# Shaping a minibinder against 2-phospho-L-lactate guanylyltransferase

The target is 2-phospho-L-lactate guanylyltransferase from Propionibacteriaceae, or possibly one domain of it, and the binder is a 67-residue miniprotein. Every structure and outcome here comes from computation, and none from an experiment.

Target sequence: MAHEPPPPSAPVQVVLPFKDLTRAKSRLLGVPAVVRGRLAQLMLLHTVSAWNQVGASVRIVSAAAGTGSLLRGHGLRATVLPDPGRGLNAAFARGAEDADEHRLLVATMADLPAISAQDLQRALGTIGAGPGRWFVRDAAGTGTSLLAARELALQPLFGTDSARRHQELGAVELDVPAPLRHDVDTLSDLTALATAGALPAAMAGLLGPDGVPFEHLTATVGEAEPDGVRLLLADGTAMSAPREVLAAEVIGWRCGQRVQVTRDREGRVRAVWL

Starting binder: MDLSKLTKDELNRVIYDYLREQGIDVDPADIGLYFAKRLPEPNTYIIMRVDPKTGDNEIVILARLPA

Computed backbone of the complex, before any changes:
């Protein structure tokens, strides 16, 4: 009797933690809270988009109000689950509840600004076909940027010295593209990515030459211009925002919109977002 | 359809027609408050509205427009 072909591969299940936008990236000292929140938002959107492109089932564990609306507003597919408020490993455990144990479950960071779908496909291709646990060492070499399991419990031990602890519990280290190792926790992390030219344009519009953020301010959209929009400050001064610094996903900028703005030391607008 | 290539009046017409088709009643005088956010999926947008009193932006509906 001929053997039936195996069923199609089931989608990978991914758990991503996301902190409150006002508390996000608190270790980015010297960066205004609104800019930190925008960076965290852009990193989340970038990371979820990459996982969506490889067809993964994405679960976001977050207590941040509006996370679901943010993701829907960008057309991203994810389920948002409440964060139990007991730290990163509890968040991963929450995201792992009710996961299909016969499918690969991935616990990873939402702040990998340099990853692509191709990077994810390559990393997933290194994972063995049977039961197991796997991990990715972060750029520092002592932590973990990704932990995966199939038919075994995930057992997340993220934190200090977590690479060794995951390996001691039997997780096999994966050989992966560098963008999967570079999560952003500090200004040094941002500076390294900016210097390497690895920071996406929308994020680069928030930072100056040495990874120091541009000035942040609020403005109101005024009249359209051939190459962008006019912005009005509360004191009545005006600035021109060229099309390339406007959040690319917004179509039909409207007079009266409140917007967030960064500008450089020369007074040039560097980013505009809602 | 790539909404970013439309004129202001064309964008207004497309959004107005779409909202009407979805059963969303829009005063024609207010259509200039509506705009779109592009989504990664082809021909897919979030239609949004500016609150004229506050300048804040509100989500109206997910729109899948013809190619």
């Amino acid at each position: 009797m001929a053997h039936e072909p195996p069923p199609p591969s089931a989608p990978v299940q991914v758990v991503l933690p996301f902190k409150d936008l006002t508390r996000a990236k608190s270790r980015l000292l010297g960066v205004p809270a609104v800019v930190r929140g925008r960076l965290a938002q852009l990193m989340l959107l970038h990371t979820v988009s990459a996982w969506n492109q490889v067809g993964a089932s994405v679960r976001i564990v977050s207590a941040a109000a509006g996370t679901g609306s943010l993701l829907r507003g960008h057309g991203l597919r994810a389920t948002v689950l409440p964060d139990p408020g007991r730290g990163l490993n509890a968040a991963f455990a929450r995201g792992a509840e009710d996961a299909d144990e016969h499918r690969l479950l991935v616990a990873t960071m939402a702040d990998l600004p340099a990853i692509s779908a191709q990077d994810l496909q390559r990393a997933l291709g290194t994972i063995g076909a049977g039961p197991g646990r796997w991990f990715v060492r972060d750029a520092a070499g002592t932590g973990t940027s990704l932990l995966a399991a199939r038919e075994l419990a995930l057992q997340p031990l993220f934190g200090t010295d977590s690479a060794r602890r995951h390996q001691e519990l039997g997780a096999v280290e994966l050989d992966v593209p560098a963008p999967l190792r570079h999560d952003v926790d500090t200004l040094s992390d941002l500076t390294a990515l900016a210097t390497a030219g690895a920071l996406p344009a929308a994020m680069a519009g928030l930072l100056g030459p040495d990874g120091v953020p541009f000035e942040h301010l609020t403005a109101t959209v005024g009249e359209a211009e051939p190459d962008g929009v006019r912005l009005l400050l509360a004191d009545g001064t005006a600035m021109s925002a060229p099309r390339e610094v406007l959040a690319a996903e917004v179509i039909g900028w409207r007079c009266g919109q409140r917007v967030q703005v960064t500008r450089d030391r020369e007074g040039r607008v560097r980013a505009v977002w809602l | 359809m790539d909404l970013s290539k439309l004129t202001k009046d064309e964008l207004n017409r497309v959004i107005y027609d779409y909202l009407r088709e979805q059963g969303i009643d829009v005063d024609p005088a207010d259509i200039g408050l509506y705009f779109a956010k592009r989504l990664p999926e082809p021909n897919t947008y979030i239609i949004m509205r500016v609150d004229p009193k506050t300048g804040d932006n509100e989500i109206v509906i997910l729109a899948r427009l013809p190619a």

The site centers on a target loop running from Glu249 to Arg254. Flanking it are a strand bearing Gly256, Gln257 and Arg258, and a helix that ends at Gly73 and His74 before turning into a loop at Gly75. The binder's first strand lies along the central loop, its Ala36 and Arg38 making backbone hydrogen bonds with target Ile251 and Glu249, respectively.

Each round makes one or more swaps in the binder and compares the result with the working design, the best version so far.

## Round 1: p.Val50Tyr

What does p.Val50Tyr do on the binder's second strand? It is predicted to improve binding, and Tyr50 enters the working design.

Valine rests against target Arg254 and Gln257. Tyrosine gives up Arg254 but keeps Gln257, and it both packs against target Gly256 and hydrogen-bonds to its backbone. Glycine leaves the main chain accessible, which probably suits a long, flat side chain with a polar tip.

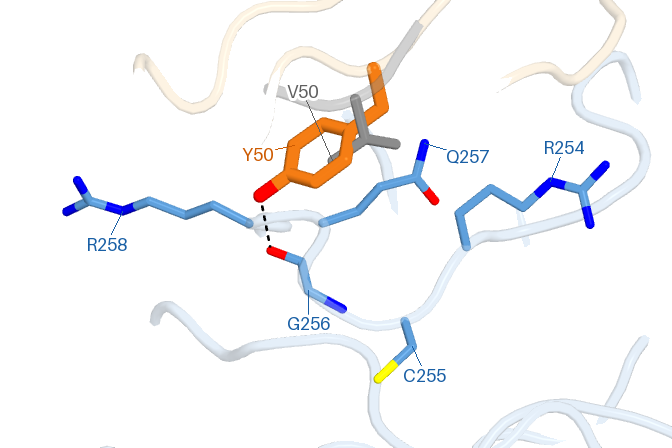
The p.Val50Tyr swap near target Arg254, Gly256 and Gln257, with the old side chain in gray, the new one in orange and target residues in blue. Dashes in these pictures mark polar contacts in a single prediction; the text follows the consensus of the predictions, so the two can differ.

## Round 2: p.Lys37Asn

How does the first strand respond to p.Lys37Asn? The variant scores far below the working design and is dropped.

Lysine lies against target Glu249, whereas with asparagine the binder cannot be placed reliably. The swap removes both length and positive charge beside an acidic residue, and either loss could matter.

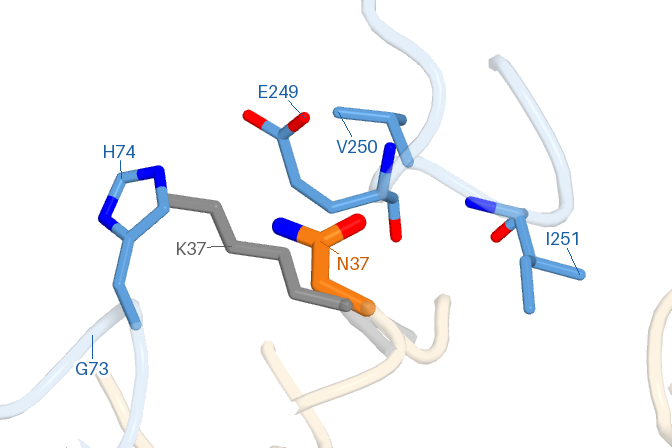
The p.Lys37Asn variant laid onto the earlier pose, near target Gly73, His74 and Glu249.

## Round 3: p.Leu39Gly

And p.Leu39Gly, in the loop after that strand? It is inferior by the score, so leucine stays.

Leucine covers target His74 and Gly75, while glycine makes no lasting contact. Lost packing is the likely cost, perhaps together with a floppier loop.

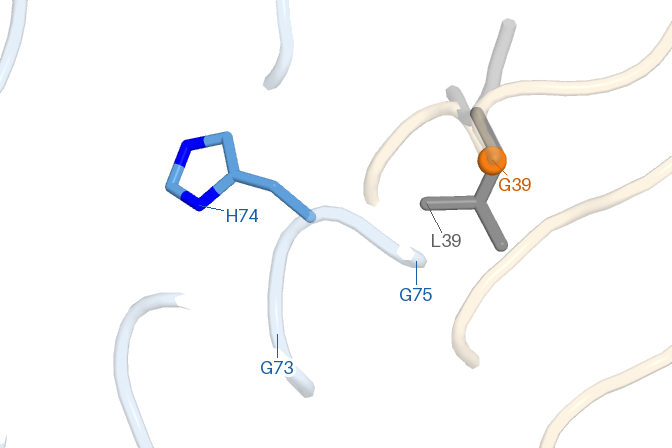
The p.Leu39Gly swap beside target Gly73, His74 and Gly75.

## Round 4: p.Leu33Ile + p.Ala36Ser

What comes of p.Leu33Ile + p.Ala36Ser, in the second helix and first strand? The pair is predicted to impair binding severely, and neither is kept.

Leu33 only grazes target Arg254, while Ala36 pairs its backbone with target Ile251. The variant has no dependable docking geometry. Isoleucine's branching could strain the helix, or serine's hydroxyl could disturb the pairing, but this round cannot separate the two.

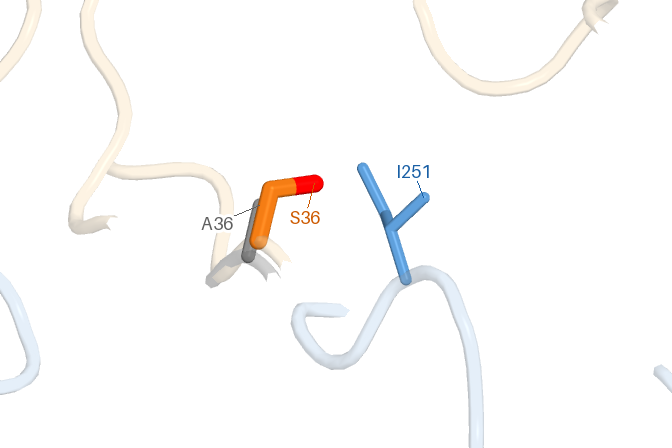
The p.Ala36Ser swap beside target Ile251, with the variant laid onto the earlier pose.

## Round 5: p.Leu33Ala

Where does p.Leu33Ala leave us? It scores about level with the working design, which keeps leucine.

Alanine, like leucine, merely brushes target Arg254, so bulk here seems dispensable. This casts some suspicion on Ser36 in the previous round, although tolerating alanine does not prove that isoleucine fits.

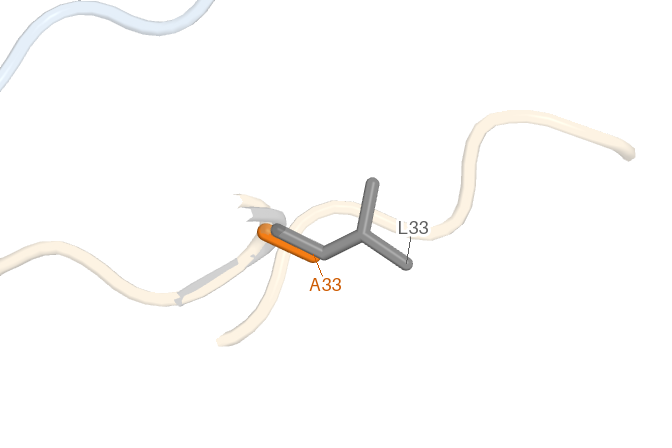
The p.Leu33Ala swap, with no target residue near enough to draw.

## Round 6: p.Tyr45Phe

What is the effect of p.Tyr45Phe on the second strand? This variant scores below the working design, and tyrosine remains.

Both rings pack against target Ile251, but with phenylalanine, binder Ser4 loses its own contact with that residue. The hydroxyl may help organize the binder around Ile251, though the contacts do not show how.

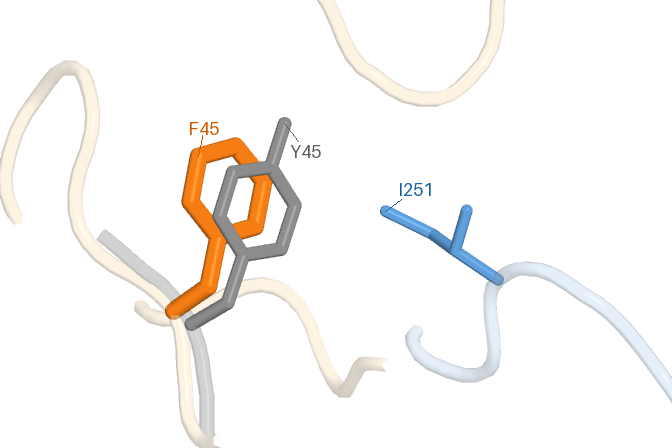
The p.Tyr45Phe swap next to target Ile251.

## Round 7: p.Lys37Thr + p.Glu41Asp

How does p.Lys37Thr + p.Glu41Asp fare, changing the first strand and the following loop? By the score it is far inferior, and both swaps are discarded.

Beforehand, Lys37 meets target Glu249 and Glu41 forms a salt bridge with target Arg77. Afterward, the binder's position is uncertain. Threonine is short and neutral, echoing the asparagine result, but aspartate's shorter reach could also contribute.

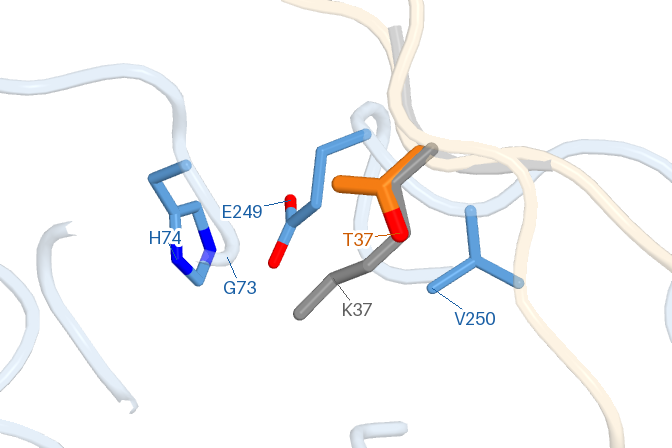
The p.Lys37Thr swap near target Gly73, His74, Glu249 and Val250.

## Round 8: p.Leu39Tyr

What happens with p.Leu39Tyr in the same loop? It is predicted to impair binding sharply, so Leu39 is retained.

Leucine's fit against target His74 and Gly75 gives way to a complex with no trustworthy arrangement. Taken with the glycine result, this suggests a space that needs filling but cannot take a large, rigid ring.

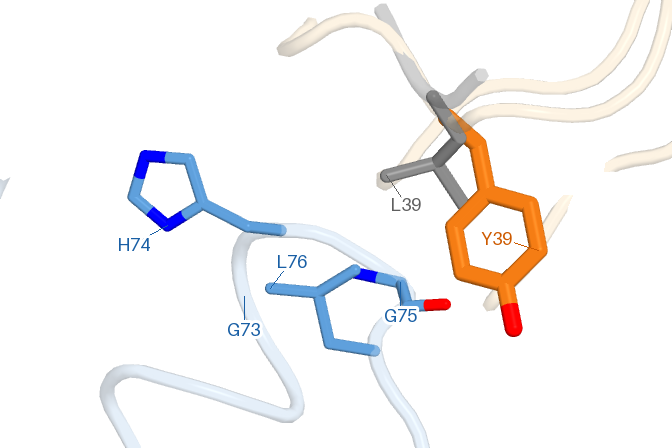
The p.Leu39Tyr variant laid onto the earlier pose, by target His74, Gly75 and Leu76.

## Round 9: p.Arg38Lys

What should we expect from p.Arg38Lys on the first strand? The score is essentially unchanged, and the working design keeps arginine.

Lysine loses arginine's packing against target Glu249 and Ile251 but preserves the backbone hydrogen bond to Glu249. The main chain probably does the important work, although both residues are positive, so charge remains untested.

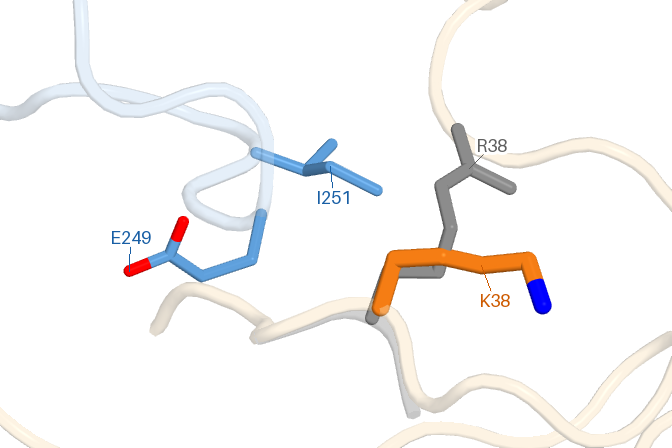
The p.Arg38Lys swap beside target Glu249 and Ile251.

## Round 10: p.Lys8Gln + p.Lys37Arg

What about p.Lys8Gln + p.Lys37Arg, in the first helix and first strand? Together they score above the working design, and both are carried forward.

Lys8 hardly reaches target Arg254, whereas Gln8 hydrogen-bonds to it and removes a positive charge from its neighborhood. Arg37 keeps lysine's contact with target Glu249, adds packing on His74 and donates a hydrogen bond to the Gly73 backbone. That fits a preference for a long, positive residue at 37, but neither swap can claim the gain alone.

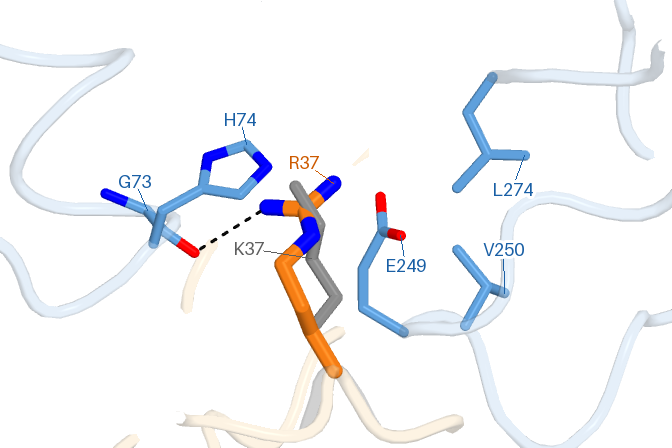
The p.Lys37Arg swap among target Gly73, His74 and Glu249.

## Round 11: p.Ile46Asn

How does p.Ile46Asn play out on the second strand? It is predicted to improve binding greatly, and Asn46 joins the working design.

Isoleucine by now only skims target Arg72 and Gly73, while asparagine hydrogen-bonds to the Gly73 backbone. Binder Pro40 also settles against target Gly75, and binder Ile59 leaves Gly73. Helix ends often expose carbonyls lacking partners, so a small amide plausibly serves better here than a hydrocarbon.

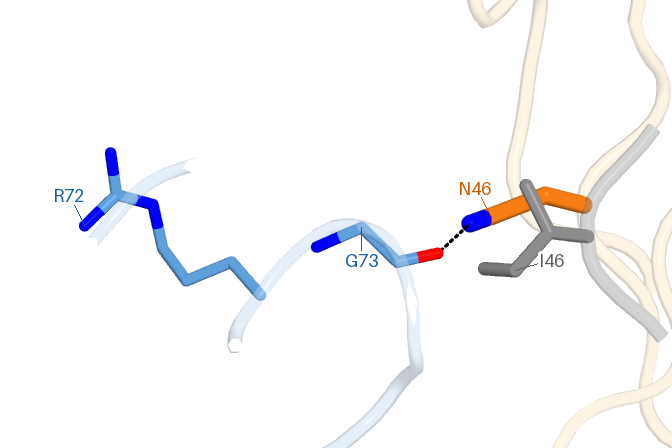
The p.Ile46Asn swap beside target Arg72 and Gly73.

## Round 12: p.Asn46Glu

What follows from p.Asn46Glu at that same position? It scores far below the working design, so asparagine stays.

Where asparagine bonds to the target Gly73 backbone, glutamate yields no reliable model of the complex. It is longer, normally cannot donate a hydrogen bond, and would bring negative charge toward carbonyl oxygens. Polarity alone appears insufficient.

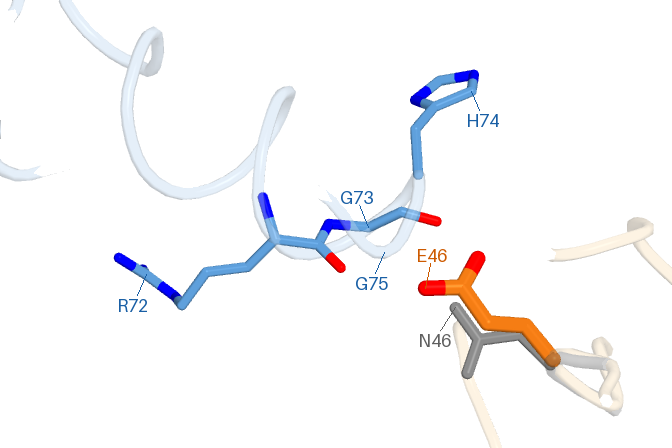
The p.Asn46Glu variant laid onto the earlier pose, near target Arg72, Gly73, His74 and Gly75.

## Round 13: p.Pro40Leu

How does the loop after the first strand take p.Pro40Leu? The result is inferior by the score, and proline is kept.

Proline sits against target Gly75. Leucine touches target Gln53 instead, and binder Arg37 gains packing on Gly73. These new contacts do not compensate, perhaps because proline's ring also holds the loop in shape.

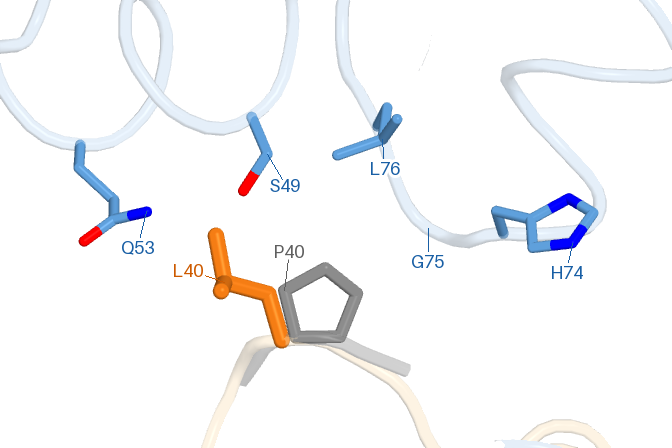
The p.Pro40Leu swap near target Gln53, His74 and Gly75.

## Round 14: p.Leu11Phe

What does p.Leu11Phe bring to the first helix? It scores about the same as the working design and is not adopted.

Phenylalanine keeps leucine's contact with target Ile251 and extends to Gly252 and Arg254. Binder Ile31 and Thr54 also gain backbone hydrogen bonds to target Arg254 and Arg258, respectively. The contacts do not explain why this brings no advantage.

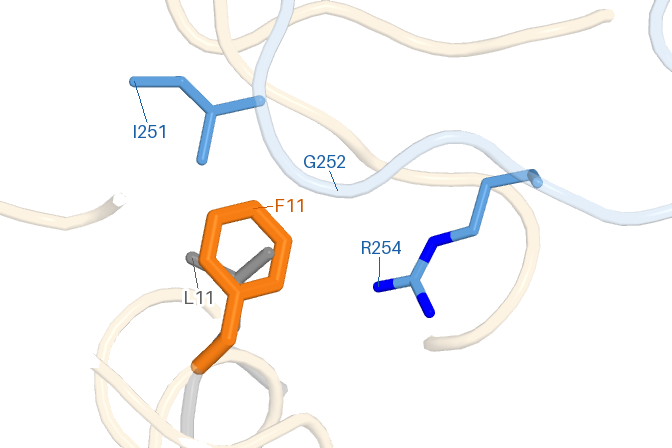
The p.Leu11Phe swap beside target Ile251, Gly252 and Arg254.

## The resulting design

The best design overall comes from round 11 and carries p.Lys8Gln + p.Lys37Arg + p.Ile46Asn + p.Val50Tyr. It scores far above the start, and its interface is predicted with confidence.

Final binder: MDLSKLTQDELNRVIYDYLREQGIDVDPADIGLYFARRLPEPNTYNIMRYDPKTGDNEIVILARLPA

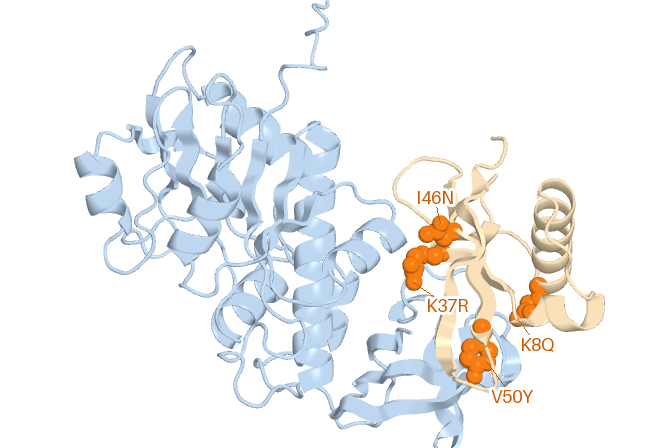
The whole final complex, with the target in pale blue, the binder in pale orange and side chains that differ from the start as orange spheres.

## What this target wants

The predictions favor a binder strand paired with the target's central loop through the backbones of Ala36 and Arg38, with lysine also acceptable at 38. Binder Leu3, Ser4, Leu11 and Tyr45 surround target Ile251, and Phe35 spreads over target Val250, Gly252, Arg254 and Leu274. Binder Gln8, Asn12 and the Tyr34 backbone hydrogen-bond to target Arg254.

At the flanks, they favor side chains that reach exposed target backbone: tyrosine at 50 for Gly256, and asparagine at 46 for Gly73. Binder position 37 appears to want a long, positive residue near target Glu249, while Leu39 and Pro40 fit the turn at target Gly75.

They disfavor short, neutral residues at 37, glycine or tyrosine at 39, leucine at 40, phenylalanine at 45, glutamate at 46, and Ile33 combined with Ser36. Trimming position 33 to alanine or enlarging 11 to phenylalanine makes little predicted difference.